User: Which surface of the DUF2203 family protein from Marinobacter does this antibody Fv cover?

Target: MQTNSTQTELETGELLGIENELRELKNRISQLEERLSSIKGTGGPVTLNDGWKRIENWRTLEAEMDYESVERILGPAHRIDGGIVANWYYENGGRVIFYRGSVQRWEEPN

Starting Fv: VH: QVQLQQSGAELVRPGTSVKVSCKASGYTFTDYSIEWIKQRPGQGLEWIGVIFAGEDFINYNEKFRVKATLTADKSSSTAYMQLSSLTSDDSAVYFCARYDYDYWGQGTLVTVSA VL: DIVMTQAAPSVPVTPGESVSISCRSSKSVVQSYGINVLFWFLQRPGQSPQVLIYRASNRFSGVPDRFSGSGSGTAFTLRISRVEAEDVGVYYCMQTRKTPFTFGSGTRLEIK

Predicted complex (target, then binder):
């Protein structure tokens, strides 16, 4: 059965173009995920900043600090609840409470 | 449709208290905070504080911490502001607004007169 | 407290022209990830304030595109192109970076 060779060649070219775009998008997604992970710090297998383990770091917190400032001092929270009022929980029982992205109060670990 | 309906105008004497209500409808009350704003005649706007009934969260402008008490009733979807020990400086229009400031109550005029 | 300053108490304009309204904060209103937590409101006579702009430059739903916000850090501008009669009122900026949240003193837009 003879296929239309011009049609087959065009379909092959379109598929290669689509596959190349998909590969590029997958690479870009992977790059963005890696950047996001390094910015947020993860509670996953390895945590690069363990500031929450030292009580003196909790004592440097101030009202109206933003998310980035708290992450710089304590590292990423292990659990985050809420949006308007956000609660950041740490494994040692420490907690930071935000309204509109600014610290309102915190509870030091025991 | 979202609406914040405030209680009507109040004419009160110095030294008394007044309670302004802000009834929310058209959305889930516990999903948004309610903020309260004061406007004296011919003057600008002052932020009084916030209540978020969904998280039992309240914060005040320290200027108003003794003057104003914010409460909410989840069952009626209503936020309240009580003003105590009223003086002529408390005469103003008081607004409630929800978190995004996309909806405001119509304002409640409080007039404190001897 | 962060003081919000609107240096012009009023701005006259001819209908169809453009105007700019300025707002300055005594401290930066930049929050996490470079976001400027600044609002612009219009209050028409006898009405509640109406939000126009959030995060310094984003129009709220239903706000005409002739309103635009710009600026960052401590200096902000609201621009109104092709001013219409219904734009008359007092314009306020507001910061939500730090409690207590504070408003500018307002700028009244007046038609000549």
């Amino acid at each position: 059965m003879q296929t239309n060779s011009t049609q087959t060649e065009l379909e092959t070219g379109e598929l290669l173009g689509i596959e190349n775009e998909l590969r590029e998008l997958k690479n870009r997604i992977s790059q963005l995920e890696e950047r996001l992970s390094s910015i947020k710090g993860t509670g996953g297998p390895v945590t690069l900043n363990d500031g929450w383990k030292r009580i003196e770091n909790w004592r440097t917190l101030e009202a109206e600090m933003d998310y980035e400032s708290v992450e710089r001092i304590l590292g990423p929270a292990h659990r985050i609840d809420g949006g308007i009022v956000a609660n950041w929980y740490y494994e040692n029982g420490g907690r930071v409470i935000f309204y509109r992205g600014s610290v309102q109060r915190w509870e030091e670990p025991n | 449709q979202v609406q914040l309906q405030q209680s009507g105008a109040e004419l009160v004497r110095p030294g008394t208290s007044v309670k302004v209500s802000c009834k929310a409808s058209g959305y889930t009350f516990t999903d948004y905070s309610i903020e309260w704003i004061k406007q004296r005649p011919g003057q600008g706007l002052e932020w009084i504080g916030v209540i978020f009934a969904g998280e039992d969260f309240i914060n005040y402008n320290e200027k108003f911490r003794v003057k104003a008490t914010l409460t909410a009733d989840k069952s009626s979807s209503t936020a309240y502001m009580q003003l105590s020990s009223l003086t002529s400086d408390d005469s103003a229009v008081y607004f409630c607004a929800r978190y995004d400031y996309d909806y405001w109550g119509q304002g409640t005029l409080v007039t404190v007169s001897a | 407290d962060i003081v919000m300053t609107q240096a012009a108490p009023s701005v006259p304009v001819t209908p169809g022209e453009s105007v700019s309204i300025s707002c300055r904060s005594s401290k930066s209103v930049v929050q996490s990830y470079g976001i400027n937590v600044l609002f612009w409101f219009l209050q028409r006579p006898g009405q509640s304030p109406q939000v126009l702009i959030y995060r310094a430059s984003n129009r709220f739903s239903g706000v005409p595109d002739r309103f635009s916000g710009s600026g960052s850090g401590t200096a902000f501008t609201l621009r109104i192109s092709r001013v219409e009669a219904e734009d008359v009122g007092v314009y306020y900026c507001m910061q939500t970076r730090k409690t207590p949240f504070t408003f500018g003193s307002g700028t009244r837009l007046e038609i000549k």

Model: It covers the strands and loop around target Y99 and R100. VH extends to target I84, V85 and Q104, while VL reaches target E64 and D66 through E68. All structures and effects on binding here are computed rather than measured. Numbering is sequential along each chain, not by an antibody scheme.

User: What does VH F52->L/VH E55->Q/VL S32->N do?

Model: VH F52 rests on target I84 and V85, VH E55 on V85, and VL S32 hydrogen-bonds along target D66 through E68. The variant ranks better and becomes the incumbent. In a shifted pose, VH L52 keeps the packing, VH Q55 hydrogen-bonds to the target V85 backbone, and VL N32 to the backbone of target Y67 and G101. Neutral amides may suit these backbone groups, though no mutation is isolated.

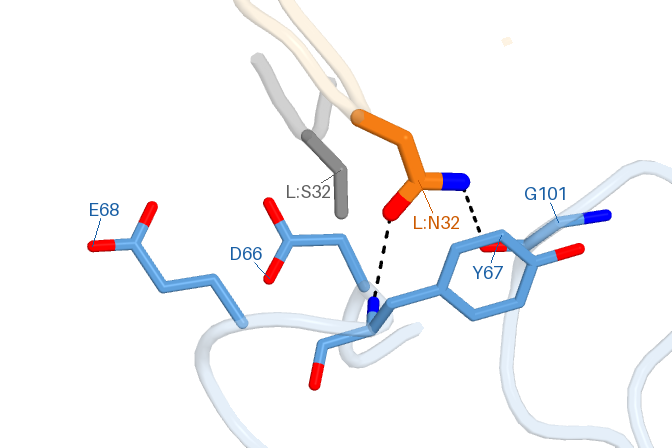
VL S32->N beside target D66, Y67, E68 and G101, with the old side chain gray, the new one orange and target residues blue. Dashes in these pictures mark polar contacts in a single prediction; the text counts only contacts that most of the models share.

User: And VL Q31->G/VL N32->R?

Model: VL Q31 hydrogen-bonds to target R100, G101 and S102, and VL N32 to target Y67 and G101. The predicted loss is large, and no reliable pose emerges. Glycine cannot supply those side-chain bonds, and arginine may crowd the site.

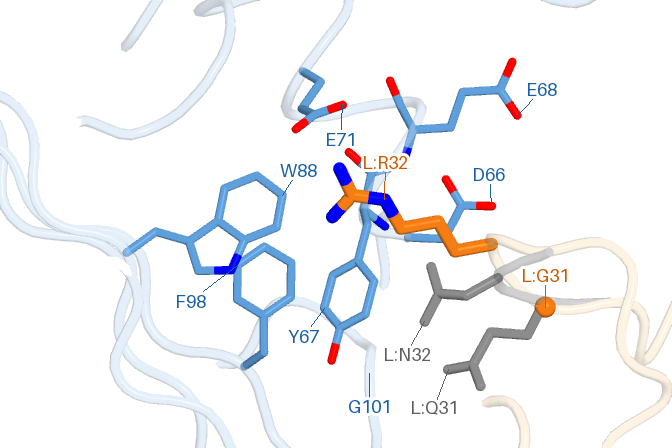
VL Q31->G/VL N32->R on the earlier pose, near target Y67, E68 and G101.

User: How does VH F57->K/VH Y101->E fare?

Model: VH F57 lies across target V85, Y99 and Q104, while VH Y101 touches and hydrogen-bonds to target R100. This variant ranks far worse. Its placement is uncertain, but charged side chains probably substitute poorly for aromatic packing.

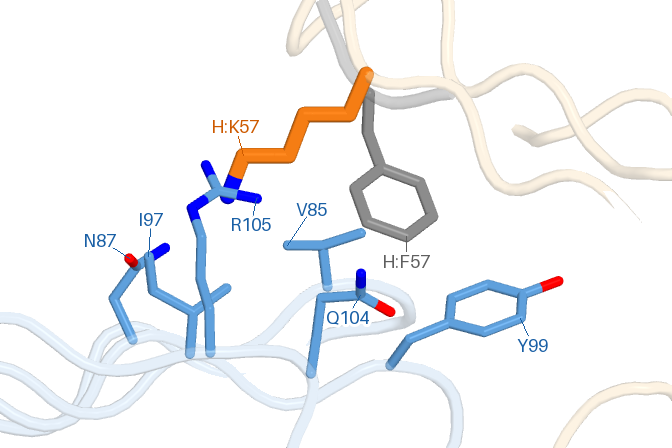
VH F57->K on the earlier pose, near target V85, Y99 and Q104.

User: What about VL Y33->F/VL F101->Y?

Model: VL Y33 leans on target Y67, and VL F101 on target Y99 and R100. The pair is predicted to be advantageous and is carried forward. Both rings keep their partners as the pose shifts. The backbones of VH I58 and Y99 gain hydrogen bonds to target R105 and R100 respectively, perhaps outweighing a lost salt bridge between VH D100 and target R100.

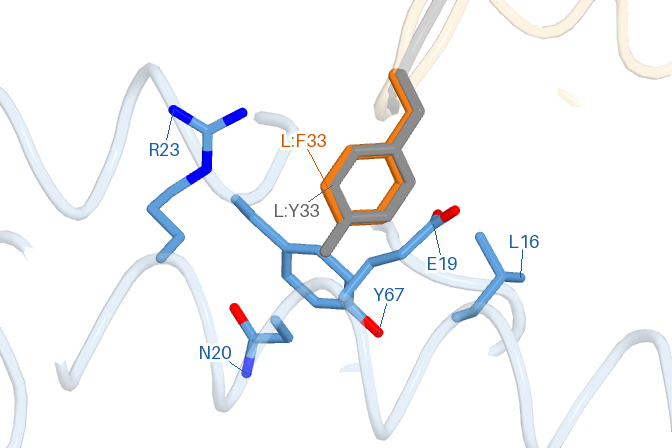
VL Y33->F near target R23 and Y67, with the old binder overlaid on the new pose.

User: What happens with VH Y99->N/VL T99->R?

Model: VH Y99 sits against target I84, Y99 and R100, and VL T99 hydrogen-bonds to target E64. These mutations are expected to hurt badly. With no dependable pose, loss of the ring's packing is only a plausible cause, and the arginine may contribute.

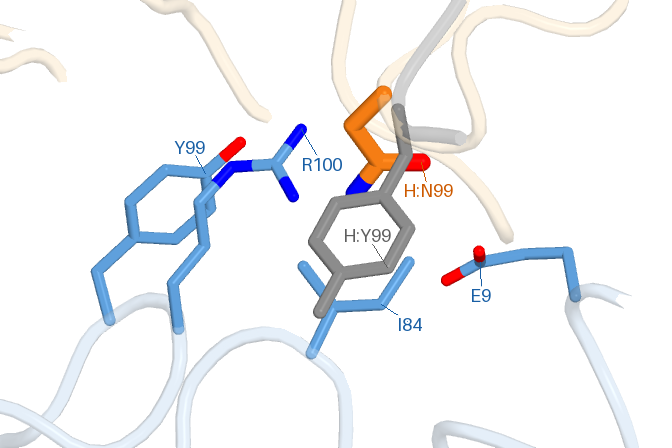
VH Y99->N on the earlier pose, near target I84, Y99 and R100.

User: And VH R98->L/VL F60->G?

Model: Neither original residue has a lasting contact with the target. The variant ranks worse. The replacements make none either, yet VH L52, I58 and Y99 lose contacts with target I84, R105 and Y99 respectively. The original residues may support the binding loops indirectly.

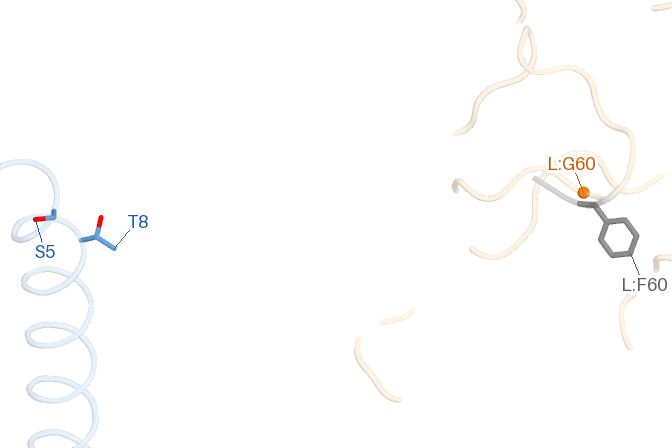
VL F60->G with target S5 and T8.

User: How about VH Q55->N/VH Y103->H/VL I35->H?

Model: Of these, only VH Q55 steadily engages the target, at V85. The variant is predicted to bind more weakly. The pose moves and the shorter VH N55 only grazes target V85, but either histidine could also be responsible.

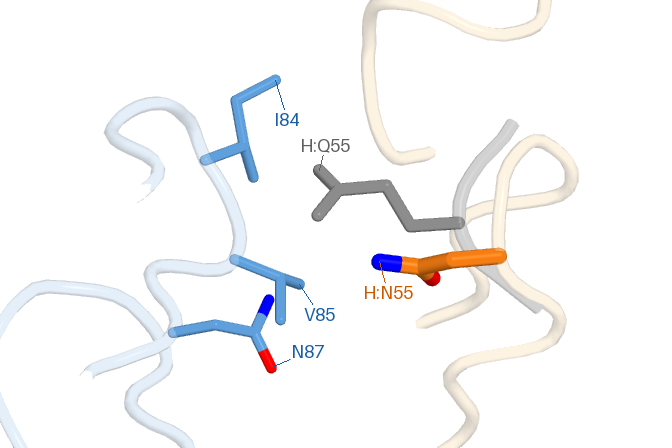
VH Q55->N beside target I84, V85 and N87.

User: What comes of VH N59->L/VL K98->N?

Model: VH N59 hydrogen-bonds to target Q104, and VL K98 rests against target E64. This is a predicted gain, giving a new incumbent. VH L59 now packs against target Q104, and VL N98 stays on E64. A shift brings VH Y99 onto target L16 and VL F33 onto target R23, so broader packing may explain the gain.

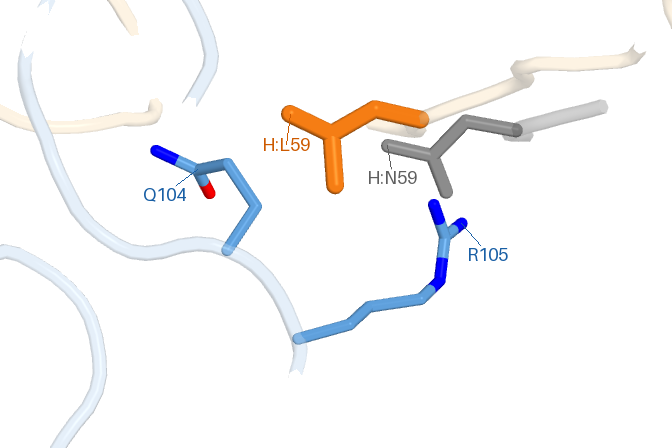
VH N59->L beside target Q104 and R105.

User: And VL Q31->N/VL F33->H?

Model: VL Q31 bonds to target R100 through S102, and VL F33 meets target R23. The pair is predicted to be severely damaging, and its pose is unresolved. Asparagine may be too short for glutamine's bonds, while histidine offers less hydrophobic surface.

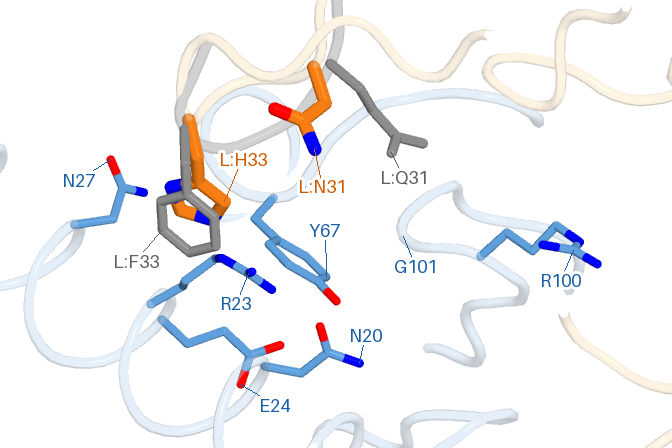
VL Q31->N/VL F33->H on the earlier pose, near target R23, R100 and G101.

User: What does VH L59->N/VL F33->K do?

Model: VH L59 contacts target Q104, and VL F33 target R23. It ranks worse than the incumbent. VH N59 recovers its hydrogen bond to target Q104, but VL K33 merely brushes target L22 and K26, and VH Y99 leaves target L16. Lysine may be unwelcome beside the basic target R23 and K26.

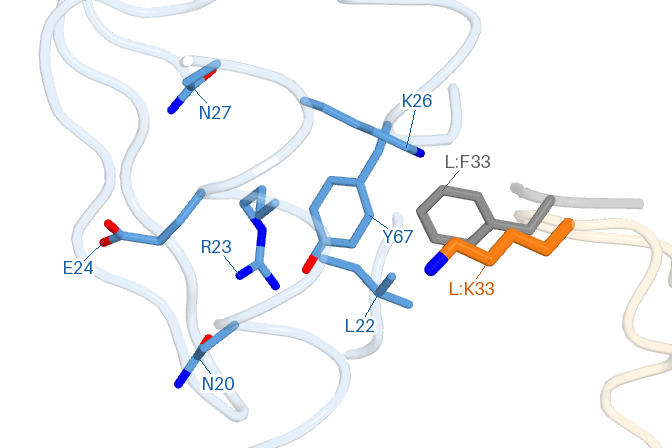
VL F33->K near target L22, R23 and K26.

User: How does VH Y99->F/VH D100->R compare?

Model: VH Y99 spans target L16, I84, Y99 and R100, while VH D100 skims target T12 and L16. Predicted binding is much weaker. VH F99 moves to target D81 through G83, VH R100 finds no stable partner, and VH E35 loses its bond to target Y99. The missing hydroxyl or the added positive charge near target R100 could be the cause.

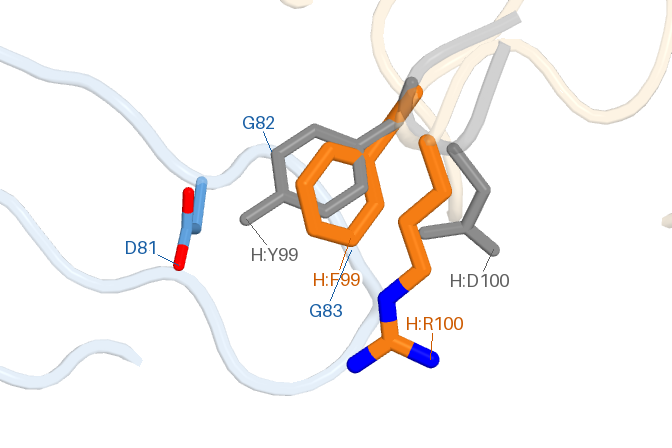
VH Y99->F/VH D100->R with target D81, G82 and G83, the old binder overlaid on the new pose.

User: What about VH F57->V/VL I35->Y?

Model: VH F57 covers target V85, Y99 and Q104, whereas VL I35 has no regular partner. A large predicted loss follows. The Fv docks differently, with VH V57 on target Y67, E68, E71 and W88, and VL Y35 just reaching target R79, D81 and Y89. Valine may underfill the original patch, or tyrosine may be too bulky.

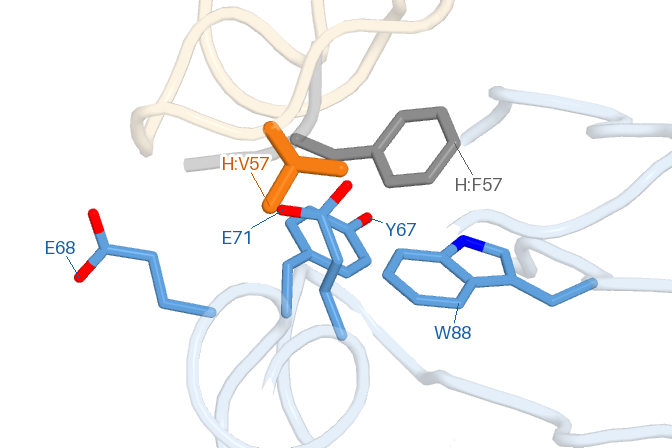
VH F57->V with target Y67, E68, E71 and W88, the old binder overlaid on the new pose.

User: And VH S33->A/VH Y99->N?

Model: VH S33 hydrogen-bonds to target Y99, which VH Y99 also touches along with target L16, I84 and R100. This combination is expected to hurt. VH A33 scarcely reaches target Y99, and VH N99 keeps only the backbone bond to target R100. New VL contacts with target Q7, E19 and Q104 apparently do not compensate.

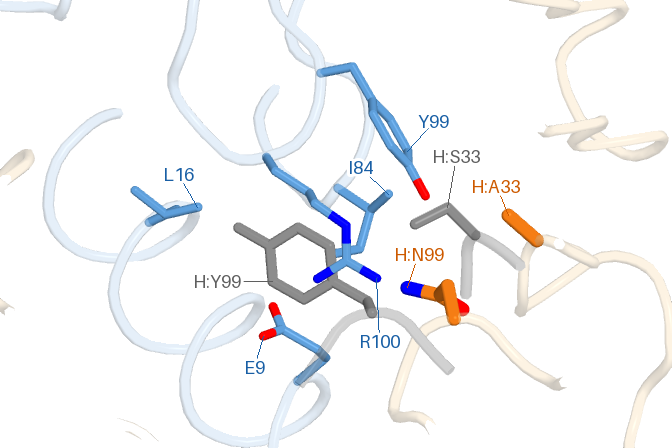
VH S33->A/VH Y99->N near target L16, I84, Y99 and R100.

User: What happens with VH D100->P/VL N98->Y?

Model: VH D100 lightly touches target T12 and L16, and VL N98 lies on target E64. The variant ranks far worse. VL Y98 retains that contact, but VH P100 has no steady partner, and VH S33 and E35 lose interactions with target Y99. Proline may distort CDR-H3, though the tyrosine's effect cannot be separated.

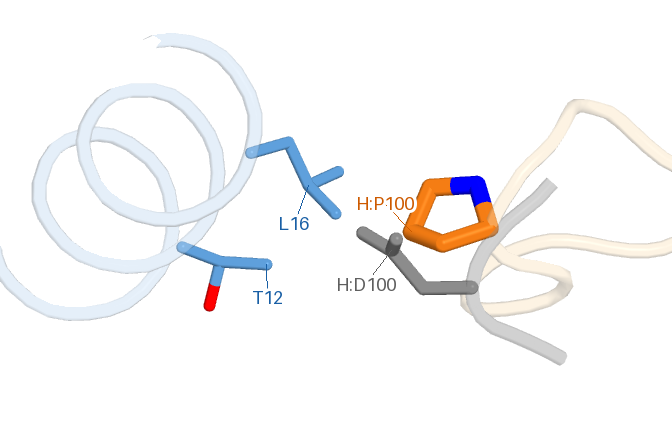
VH D100->P with target T12 and L16.

User: And VH Q55->E/VL T99->K?

Model: VH Q55 bonds to the target V85 backbone, and VL T99 holds target E64 through both side chain and backbone. The pair is predicted to be tolerated, ranking about level, so the incumbent stays. VH E55 only grazes target V85, and VL K99 keeps the backbone bond. VL F33 leaves target R23 while VH L59 gains target Y99, so the changes may offset each other.

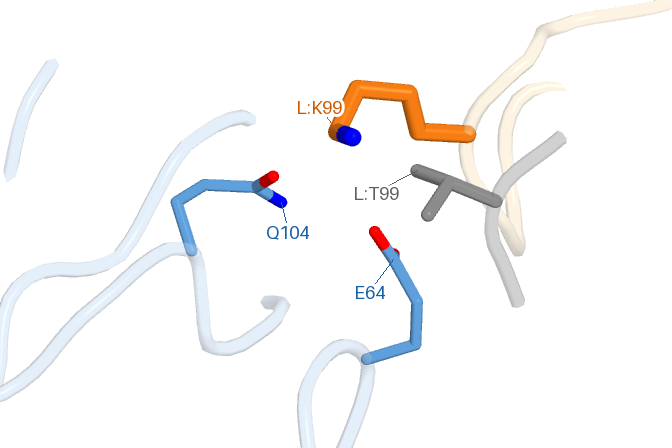
VL T99->K beside target E64 and Q104.

User: Which design is best overall, and what does this target want?

Model: The best carries VH F52->L/VH E55->Q/VH N59->L and VL S32->N/VL Y33->F/VL K98->N/VL F101->Y. It ranks far better than the start, with a confidently modelled interface.

Final Fv: VH: QVQLQQSGAELVRPGTSVKVSCKASGYTFTDYSIEWIKQRPGQGLEWIGVILAGQDFILYNEKFRVKATLTADKSSSTAYMQLSSLTSDDSAVYFCARYDYDYWGQGTLVTVSA VL: DIVMTQAAPSVPVTPGESVSISCRSSKSVVQNFGINVLFWFLQRPGQSPQVLIYRASNRFSGVPDRFSGSGSGTAFTLRISRVEAEDVGVYYCMQTRNTPYTFGSGTRLEIK

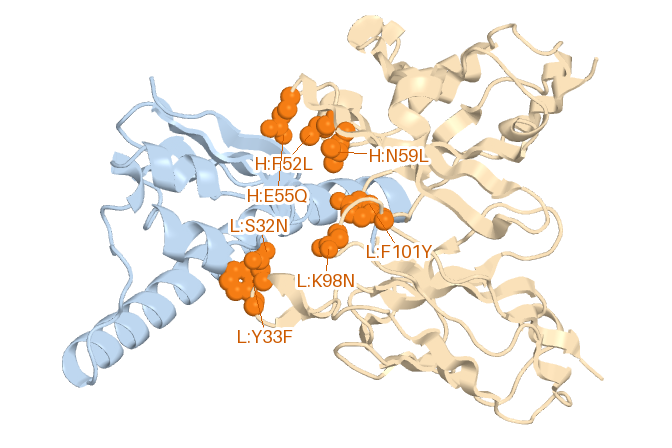
The final complex, with the target pale blue, the binder pale orange and side chains that differ from the start as orange spheres.

Since the mutations come in groups, preferences at single positions are inferences. The predictions favor aromatics around target Y99 and R100: phenylalanine at VH 57 and tyrosines at VH 99, VH 101 and VL 101. Polar partners complete this core, with VH S33 and E35 bonding to target Y99, VH E35 pairing with target R100, and VL Q31 reaching the loop backbone.

Around the rim, they favor leucines at VH 52 and 59, phenylalanine at VL 33, and asparagines at VL 32 and 98, with some latitude at VH 55 and VL 99. They disfavor shortening VL Q31, replacing core rings with small or charged residues, lysine or histidine at VL 33, and arginine or proline at VH 100. Even residues without steady target contacts, such as VH R98 and VL F60, appear best retained.